# Substitutions in an antibody Fv against a VPA1267 family protein

The binder covered a mostly helical surface of a VPA1267 family protein from Pseudomonadota, where hydrophobic side chains lay among acidic and basic ones.

Target sequence: MANGRQLSRENFETFLVWMASKSDQDFQSLESRGVLSRTKVSRECGFSKSSLDQNPHIKKALRTLESELRDRGVLPSLVKRS

Starting antibody Fv: VH: EVQLQQSGAELVRPGASVKLSCTASGFDDDDADMHWVKQRPEQGLEWIGRIILFYGIIRYAPKFQDKATITADTSSNTAYLQLSSLTSEDTAVYYCTRSPLTPNPRFQYWGQGTTLTVSS VL: DIQMTQTTSSLSASLGDRVTISCRASQDVKYYLNWYQQKPDGTVKLLIYYGNKLYSGVPSRFSGSGSGTDYSLTISNLEQEDIATYFCQQSRILPATFGGGTKVEIK

Computed backbone of the complex, before any changes:
Amino acid sequence: MANGRQLSRENFETFLVWMASKSDQDFQSLESRGVLSRTKVSRECGFSKSSLDQNPHIKKALRTLESELRDRGVLPSLVKRS
Amino acid sequence: EVQLQQSGAELVRPGASVKLSCTASGFDDDDADMHWVKQRPEQGLEWIGRIILFYGIIRYAPKFQDKATITADTSSNTAYLQLSSLTSEDTAVYYCTRSPLTPNPRFQYWGQGTTLTVSS
Amino acid sequence: DIQMTQTTSSLSASLGDRVTISCRASQDVKYYLNWYQQKPDGTVKLLIYYGNKLYSGVPSRFSGSGSGTDYSLTISNLEQEDIATYFCQQSRILPATFGGGTKVEIK
């Protein structure tokens, strides 16, 4: 098993635990310009912002989380242009 | 277009093992969880456990840790539930379900269910 | 584990009625409460998540309400196709747990 895959799996598990530990108020405090601050998220998870940004599974889970937080009013709605 | 297709009904003897399967198709989201749920008329719905398909990360409900083994084959988008040392208590309908990858699952998609009958 | 209780195991109502199904948790689930419909043929569908969010494609006659330990599912205008068993499920703390179900019948 490659070291890169093991690190990605460990970072993903850390991210899951991190998400589960947060209340809606906690997520509101992490808001910056309509999204959760990747700098603050990576700092709280204890791995680099590069590791956060380069893991496609974490990126997708984070986008899903942001969508859910918008749906319940924790994050602001995005401006739509059609 | 989104489908969870489960394997067919099983009739097995006490003491045997069985392996049930669930194949996902039509999903754009390969990061979802795959969950197993047991249903008996008197006991209702019971969550067995889940697997995160890409990483093979498994979690069991404590009451099923010694009964169930969840595995997957990511190349075929198939999850498996193996049940060991079968007894009449294992007679049930077993569902696979899929949730977005969140700490607070919501079961958006359900397979059709697999009936397992354990008969002496 | 969080225990989920639906004290009403079955109810009968007329077409067009407003039907309310109750669900109680043994501890605060912080809106992590989902509702499912199981048809007589065994088909299961998600109706409501996060206490009151209507899942995509679900008719607007379904709504969820409540907070803390007490939640409800309401069908505002009962239709024939709503004959089913309805389950609540908490997702705050694993293992996920379900209420015992409430069977809705047309009288």

All structures and outcomes here were computed, not measured. Residues were numbered sequentially along each chain, without an antibody numbering scheme. Each design was made from the best one so far, called the parent sequence.

## Design 1

Heavy-chain tyrosine 55 was changed to isoleucine, and light-chain tyrosine 50 to histidine. Tyr55, in CDR-H2, had rested against target Ser8, Arg9, Phe12 and His57, hydrogen-bonding to Asn55 and, through its backbone, to Arg9. Tyr50, in CDR-L2, had hydrogen-bonded to target Asp24 and Arg72.

Predicted affinity decreased sharply. No reliable model of the complex emerged, so either lost tyrosine could have been responsible.

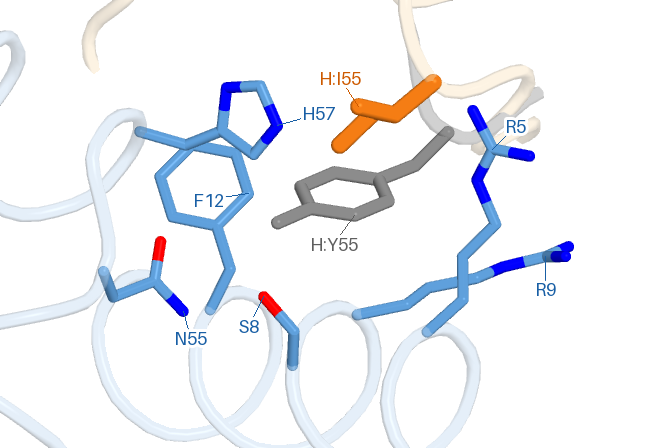
Heavy-chain tyrosine 55 (gray) to isoleucine (orange), with target residues including Arg9, Phe12 and His57 in blue. Each close-up shows one of several predicted models, with close polar atoms joined by dashes; a bond that most other predictions lack is treated as absent in the text.

## Design 2

This design changed heavy-chain isoleucine 52 to valine and tyrosine 55 to lysine. Both original CDR-H2 residues had touched target Phe12.

It scored far below the parent sequence, and its placement was uncertain. Lysine probably replaced the ring poorly, bringing positive charge near target Arg9.

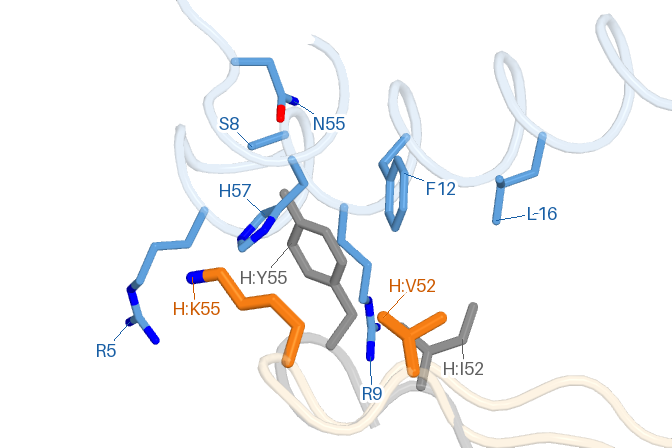
Heavy-chain tyrosine 55 to lysine and isoleucine 52 to valine, near target Arg9, Phe12 and Leu16.

## Design 3

Heavy-chain aspartate 29 to glycine accompanied heavy-chain tyrosine 55 to glutamate. Asp29, in CDR-H1, had formed a salt bridge with target Lys60, while Tyr55 had covered the target's Phe12 patch.

The predicted loss was large, with no dependable structure. Removing the charge pair, the aromatic packing or both might have explained it.

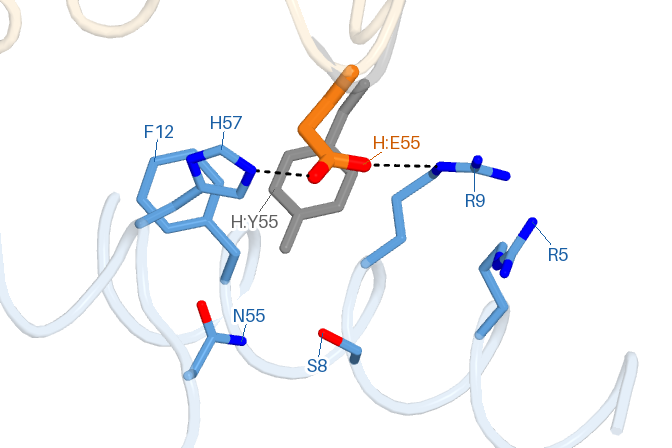
Heavy-chain tyrosine 55 to glutamate, beside target Arg9, Phe12 and Asn55.

## Design 4

The same heavy-chain positions changed again, aspartate 29 to arginine and tyrosine 55 to leucine, replacing partners of target Lys60 and Phe12.

Predicted affinity fell steeply, and the new contacts were unresolved. Arginine may have repelled target Lys60, and leucine, though hydrophobic, lacked tyrosine's flat ring and hydroxyl.

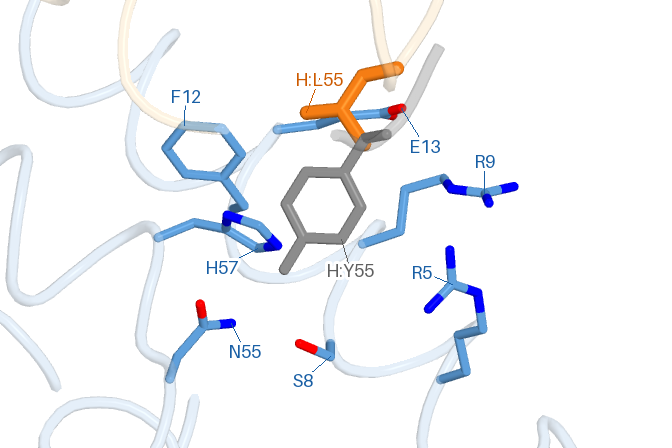
Heavy-chain tyrosine 55 to leucine, with target Arg9, Phe12 and Glu13.

## Design 5

The heavy-chain substitutions were phenylalanine 54 to asparagine and proline 103 to tryptophan. Phe54, in CDR-H2, had lain against target His57, with a backbone hydrogen bond to Arg5. Pro103, in CDR-H3, had contacted target Met19 and Ala20.

A large predicted loss followed, and the Fv could not be placed reliably. Lost aromatic packing or a bulkier, reshaped CDR-H3 could have contributed.

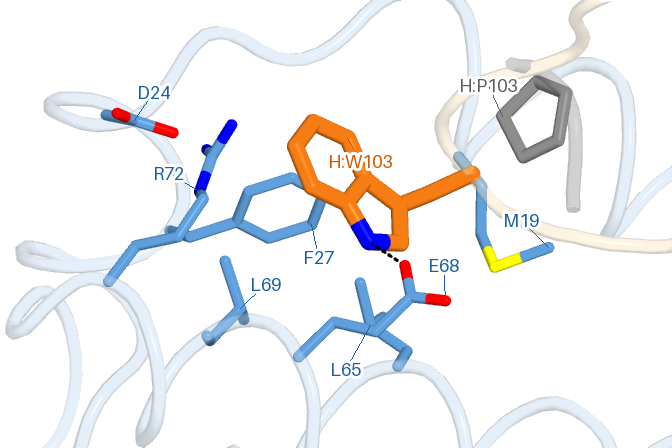
Heavy-chain proline 103 to tryptophan, among target Met19, Phe27 and Leu65.

## Design 6

Heavy-chain tyrosine 55 to leucine was paired with light-chain tyrosine 32 to phenylalanine. Tyr55 had sat on the target's Phe12 patch, whereas Tyr32, in CDR-L1, had only grazed target Asp24 and Arg72.

The pair scored far below the parent sequence, without a trustworthy complex. Because the light-chain substitution removed only a peripheral hydroxyl, the leucine seemed the likelier cause.

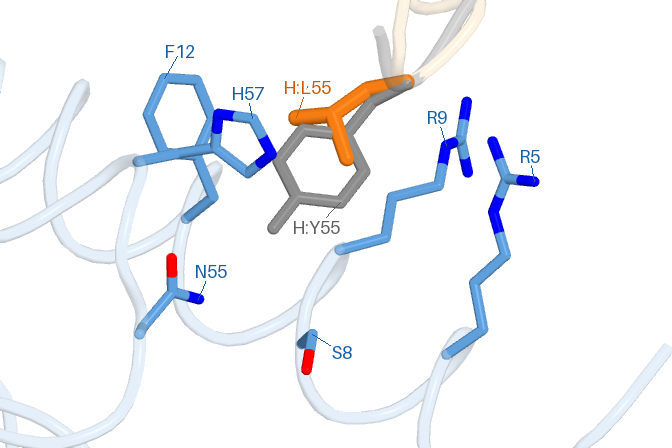
Heavy-chain tyrosine 55 to leucine, overlaid on the parent's pose near target Arg9, Phe12 and His57.

## Design 7

Heavy-chain tyrosine 55 to leucine was next combined with heavy-chain leucine 101 to isoleucine, in CDR-H3. Both original residues had contacted target Phe12.

Predicted affinity again decreased greatly, leaving the binding arrangement unclear. Packing around target Phe12 may have been disrupted.

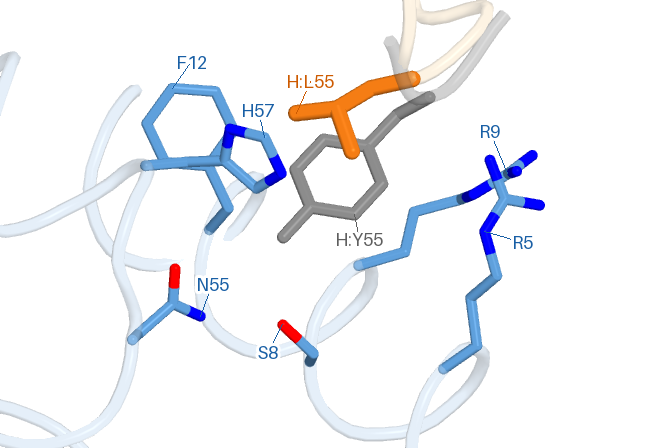
Heavy-chain tyrosine 55 to leucine, facing target Ser8, Arg9 and Phe12.

## Design 8

Heavy-chain leucine 101 to isoleucine came with light-chain isoleucine 93 to valine. Leu101 had touched target Phe12, while Ile93, in CDR-L3, had made no lasting target contact.

Predicted affinity increased, and this became the parent sequence. Heavy-chain Ile101 still met target Phe12, and light-chain Tyr50 lost its hydrogen bond to target Asp24, so the contacts did not explain the gain. Tolerance of Ile101 here did point to the Tyr55 substitution as the problem in design 7.

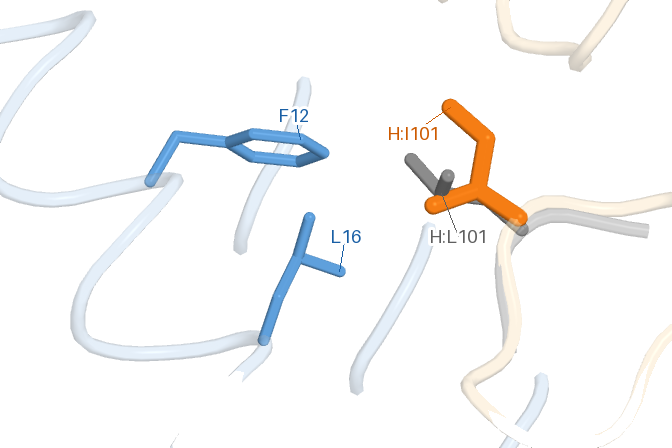
Heavy-chain leucine 101 to isoleucine, beside target Phe12 and Leu16.

## Design 9

Heavy-chain phenylalanine 54 was changed to valine, and light-chain lysine 53 to aspartate. Phe54 had leaned on target His57, and Lys53, in CDR-L2, had hydrogen-bonded to the backbone of target Asp71.

The design scored far below its parent. Heavy-chain Val54 kept the His57 contact and made a backbone hydrogen bond to target Arg5. Light-chain Asp53, however, lay close to target Asp71, suggesting repulsion in place of the former hydrogen bond.

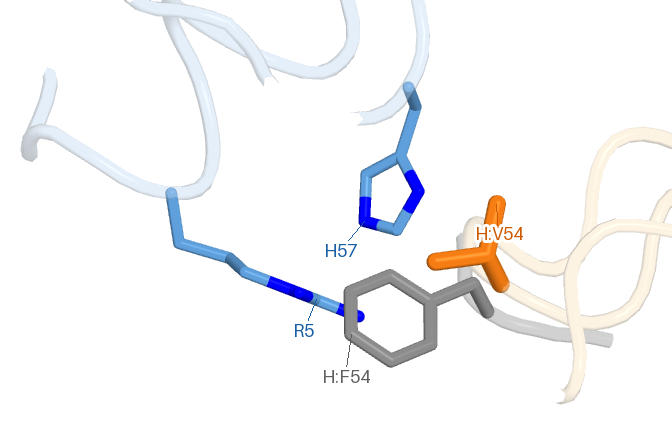
Heavy-chain phenylalanine 54 to valine, with target Arg5 and His57.

## Design 10

This design changed heavy-chain aspartate 31 to leucine and tyrosine 55 to alanine. Asp31, in CDR-H1, had touched target His57 and Lys60, hydrogen-bonding to the histidine, which Tyr55 had also contacted.

The predicted loss was large, and no reliable pose remained. Neither new side chain could hydrogen-bond, and alanine probably left the ring's space empty.

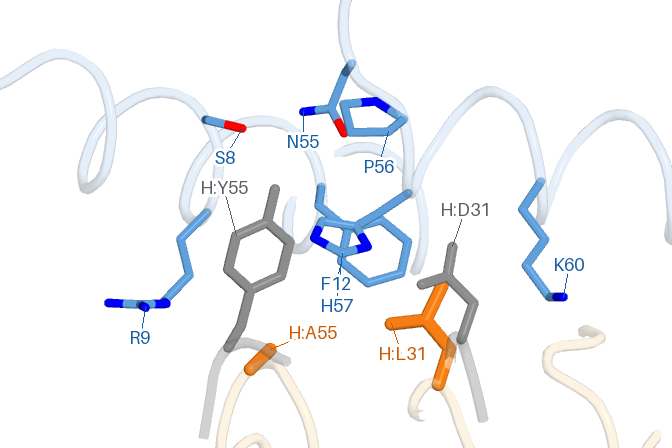
Heavy-chain tyrosine 55 to alanine and aspartate 31 to leucine, near target Phe12, His57 and Lys60.

## Design 11

Heavy-chain aspartate 31 to histidine accompanied light-chain tyrosine 50 to glutamate. Asp31 had engaged target His57 and Lys60, and Tyr50 had packed against and hydrogen-bonded to target Arg72.

Predicted affinity decreased sharply. Heavy-chain His31 preserved the aspartate's contacts, but light-chain Glu50 sat near target Glu68 and Asp71, making repulsion the likelier explanation. Light-chain Lys53 traded its hydrogen bond to target Asp71 for a salt bridge, and heavy-chain Pro103 lost touch with target Ala20.

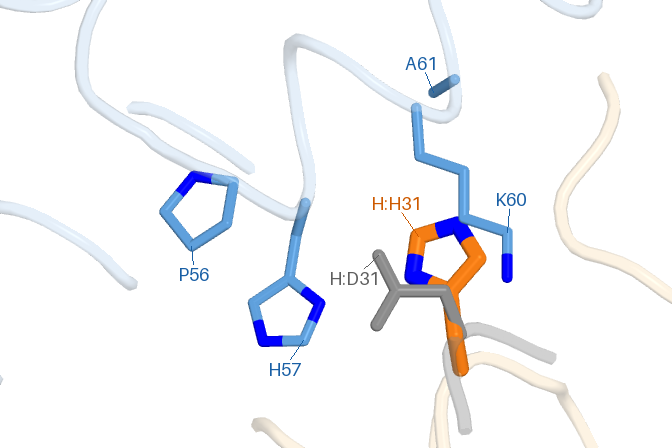
Heavy-chain aspartate 31 to histidine, beside target His57 and Lys60.

## Design 12

Heavy-chain phenylalanine 54 to leucine was combined with heavy-chain arginine 106 to lysine. Phe54 had contacted target His57, and Arg106, in CDR-H3, had formed a salt bridge with target Glu68.

Although conservative, the pair brought a large predicted loss and an uncertain complex. Ring shape or arginine's reach may have mattered beyond hydrophobicity and charge.

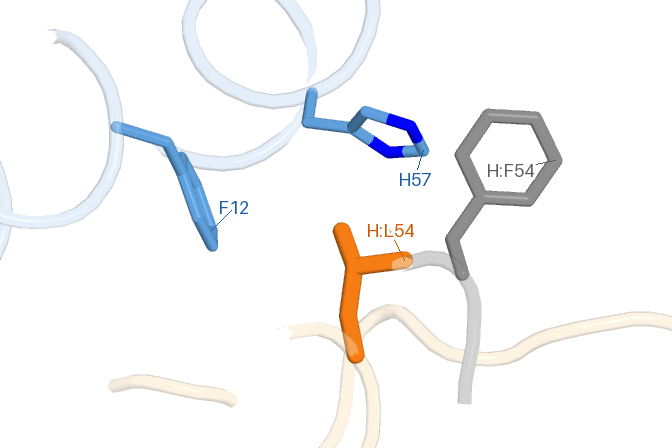
Heavy-chain phenylalanine 54 to leucine, near target Phe12 and His57.

## Design 13

The light-chain substitutions were tyrosine 32 to histidine and glycine 51 to threonine. Tyr32 had brushed target Arg72, and Gly51, in CDR-L2, had lacked a consistent target partner.

A predicted gain made this the parent sequence. Neither position engaged the target more closely, but heavy-chain Ile52 gained contact with target Leu16, and heavy-chain Pro103 exchanged target Ala20 for Leu65. Light-chain Tyr50 lost its hydrogen bond to target Arg72. The benefit may have been indirect, through shifted hydrophobic packing.

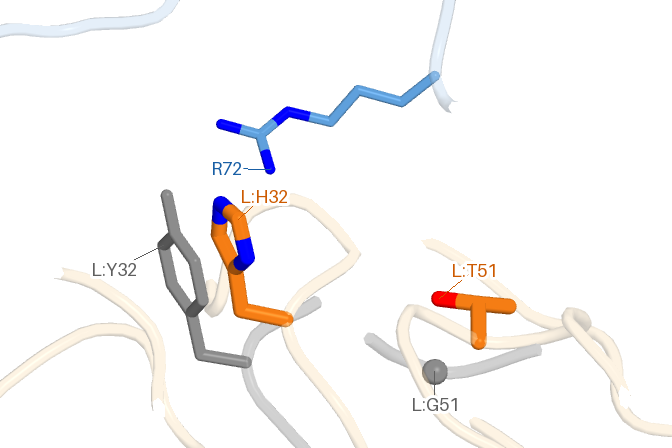
Light-chain tyrosine 32 to histidine and glycine 51 to threonine, with target Arg72.

## Design 14

Within CDR-H2, heavy-chain isoleucine 52 was changed to valine and isoleucine 58 to threonine. Ile52 had touched target Phe12 and Leu16, while Ile58 had made no persistent target contact.

This scored above the parent sequence and replaced it. Heavy-chain Val52 retained only the Phe12 contact and Thr58 gained none, leaving the improvement unexplained. Valine's acceptance here suggested that lysine had been the liability in design 2.

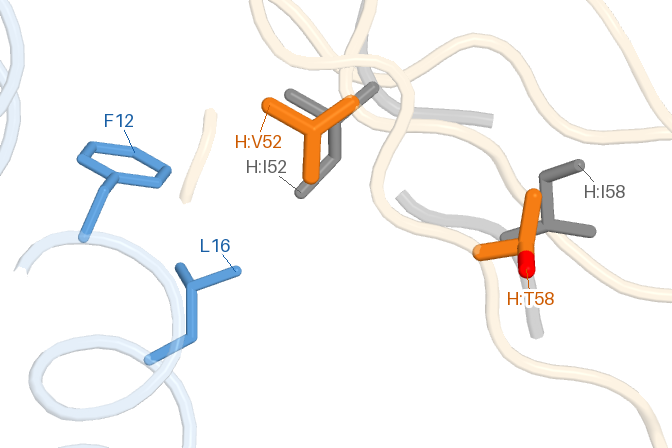
Heavy-chain isoleucine 52 to valine and isoleucine 58 to threonine, with target Phe12 and Leu16.

## Design 15

In CDR-H3, heavy-chain proline 100 was changed to histidine and asparagine 104 to tryptophan. Pro100 had held no stable target contact, and Asn104 had just reached target Arg72.

Predicted affinity decreased, even though heavy-chain His100 met target Thr64 and heavy-chain Trp104 lay against target Phe27, Leu65, Glu68 and Arg72. These added contacts did not explain the loss; crowding or reduced loop rigidity might have outweighed them.

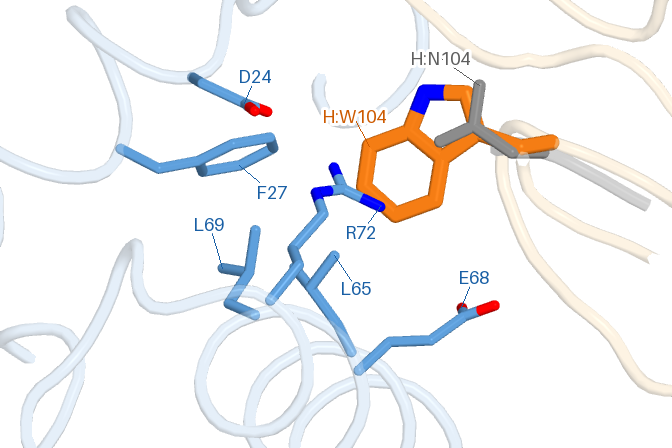
Heavy-chain asparagine 104 to tryptophan, among target Phe27, Leu65, Glu68 and Arg72.

## Design 16

Heavy-chain arginine 106 to tyrosine was paired with light-chain lysine 53 to arginine. Arg106 had bridged to target Glu68, and Lys53 had rested against target Asp71, hydrogen-bonding to its backbone.

The design scored below the parent sequence. Light-chain Arg53 kept the hydrogen bond but not the packing, while heavy-chain Tyr106 scarcely reached target Glu68. The missing salt bridge was a plausible cause.

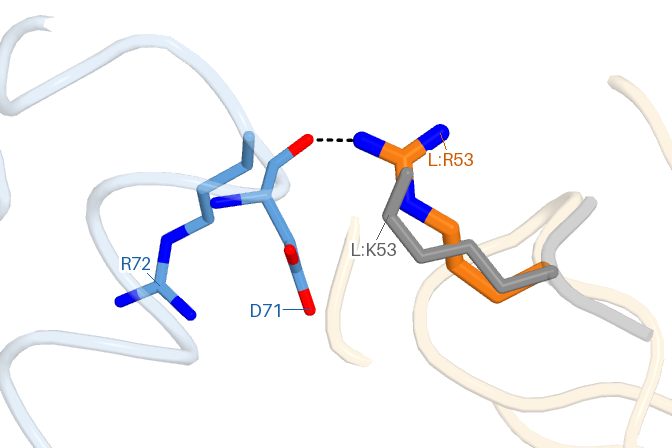
Light-chain lysine 53 to arginine, beside target Asp71 and Arg72.

## What the predictions favored

Design 14 was the best overall, with predicted affinity far above that of the start. It carried heavy-chain Val52, Thr58 and Ile101, and light-chain His32, Thr51 and Val93.

Final sequence: VH: EVQLQQSGAELVRPGASVKLSCTASGFDDDDADMHWVKQRPEQGLEWIGRIVLFYGITRYAPKFQDKATITADTSSNTAYLQLSSLTSEDTAVYYCTRSPITPNPRFQYWGQGTTLTVSS VL: DIQMTQTTSSLSASLGDRVTISCRASQDVKYHLNWYQQKPDGTVKLLIYYTNKLYSGVPSRFSGSGSGTDYSLTISNLEQEDIATYFCQQSRVLPATFGGGTKVEIK

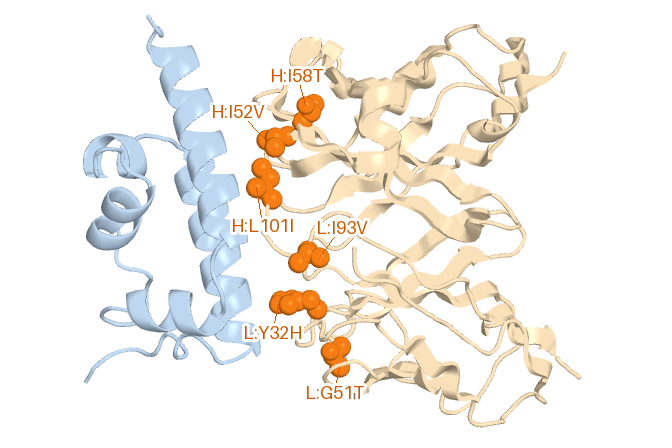
The final complex, with the target pale blue, the binder pale orange and side chains differing from the start as orange spheres.

Because substitutions came in pairs, preferences at single positions remained inferences. The predictions most consistently favored heavy-chain Tyr55 against target Ser8, Arg9, Phe12, Asn55 and His57: every design replacing it scored far lower. Around it, they favored aliphatic heavy-chain residues 52 and 101 on target Phe12, and heavy-chain Phe54 on target His57. Heavy-chain Pro103 covered target Met19 and Leu65, and heavy-chain Ile57, never varied, met target Arg9 and Glu13.

The favored polar contacts were complementary. Heavy-chain Asp29 and Asp31 faced target Lys60 and His57, while heavy-chain Arg106 and Thr102 engaged target Glu68. Light-chain Tyr50 lay against target Arg72, and light-chain Lys53 met target Asp71.

The predictions argued against removing the interface's aromatic rings, placing acids at light-chain positions 50 or 53, and adding bulky rings to CDR-H3. They favored modest substitutions that left the aromatic contacts and salt bridges in place.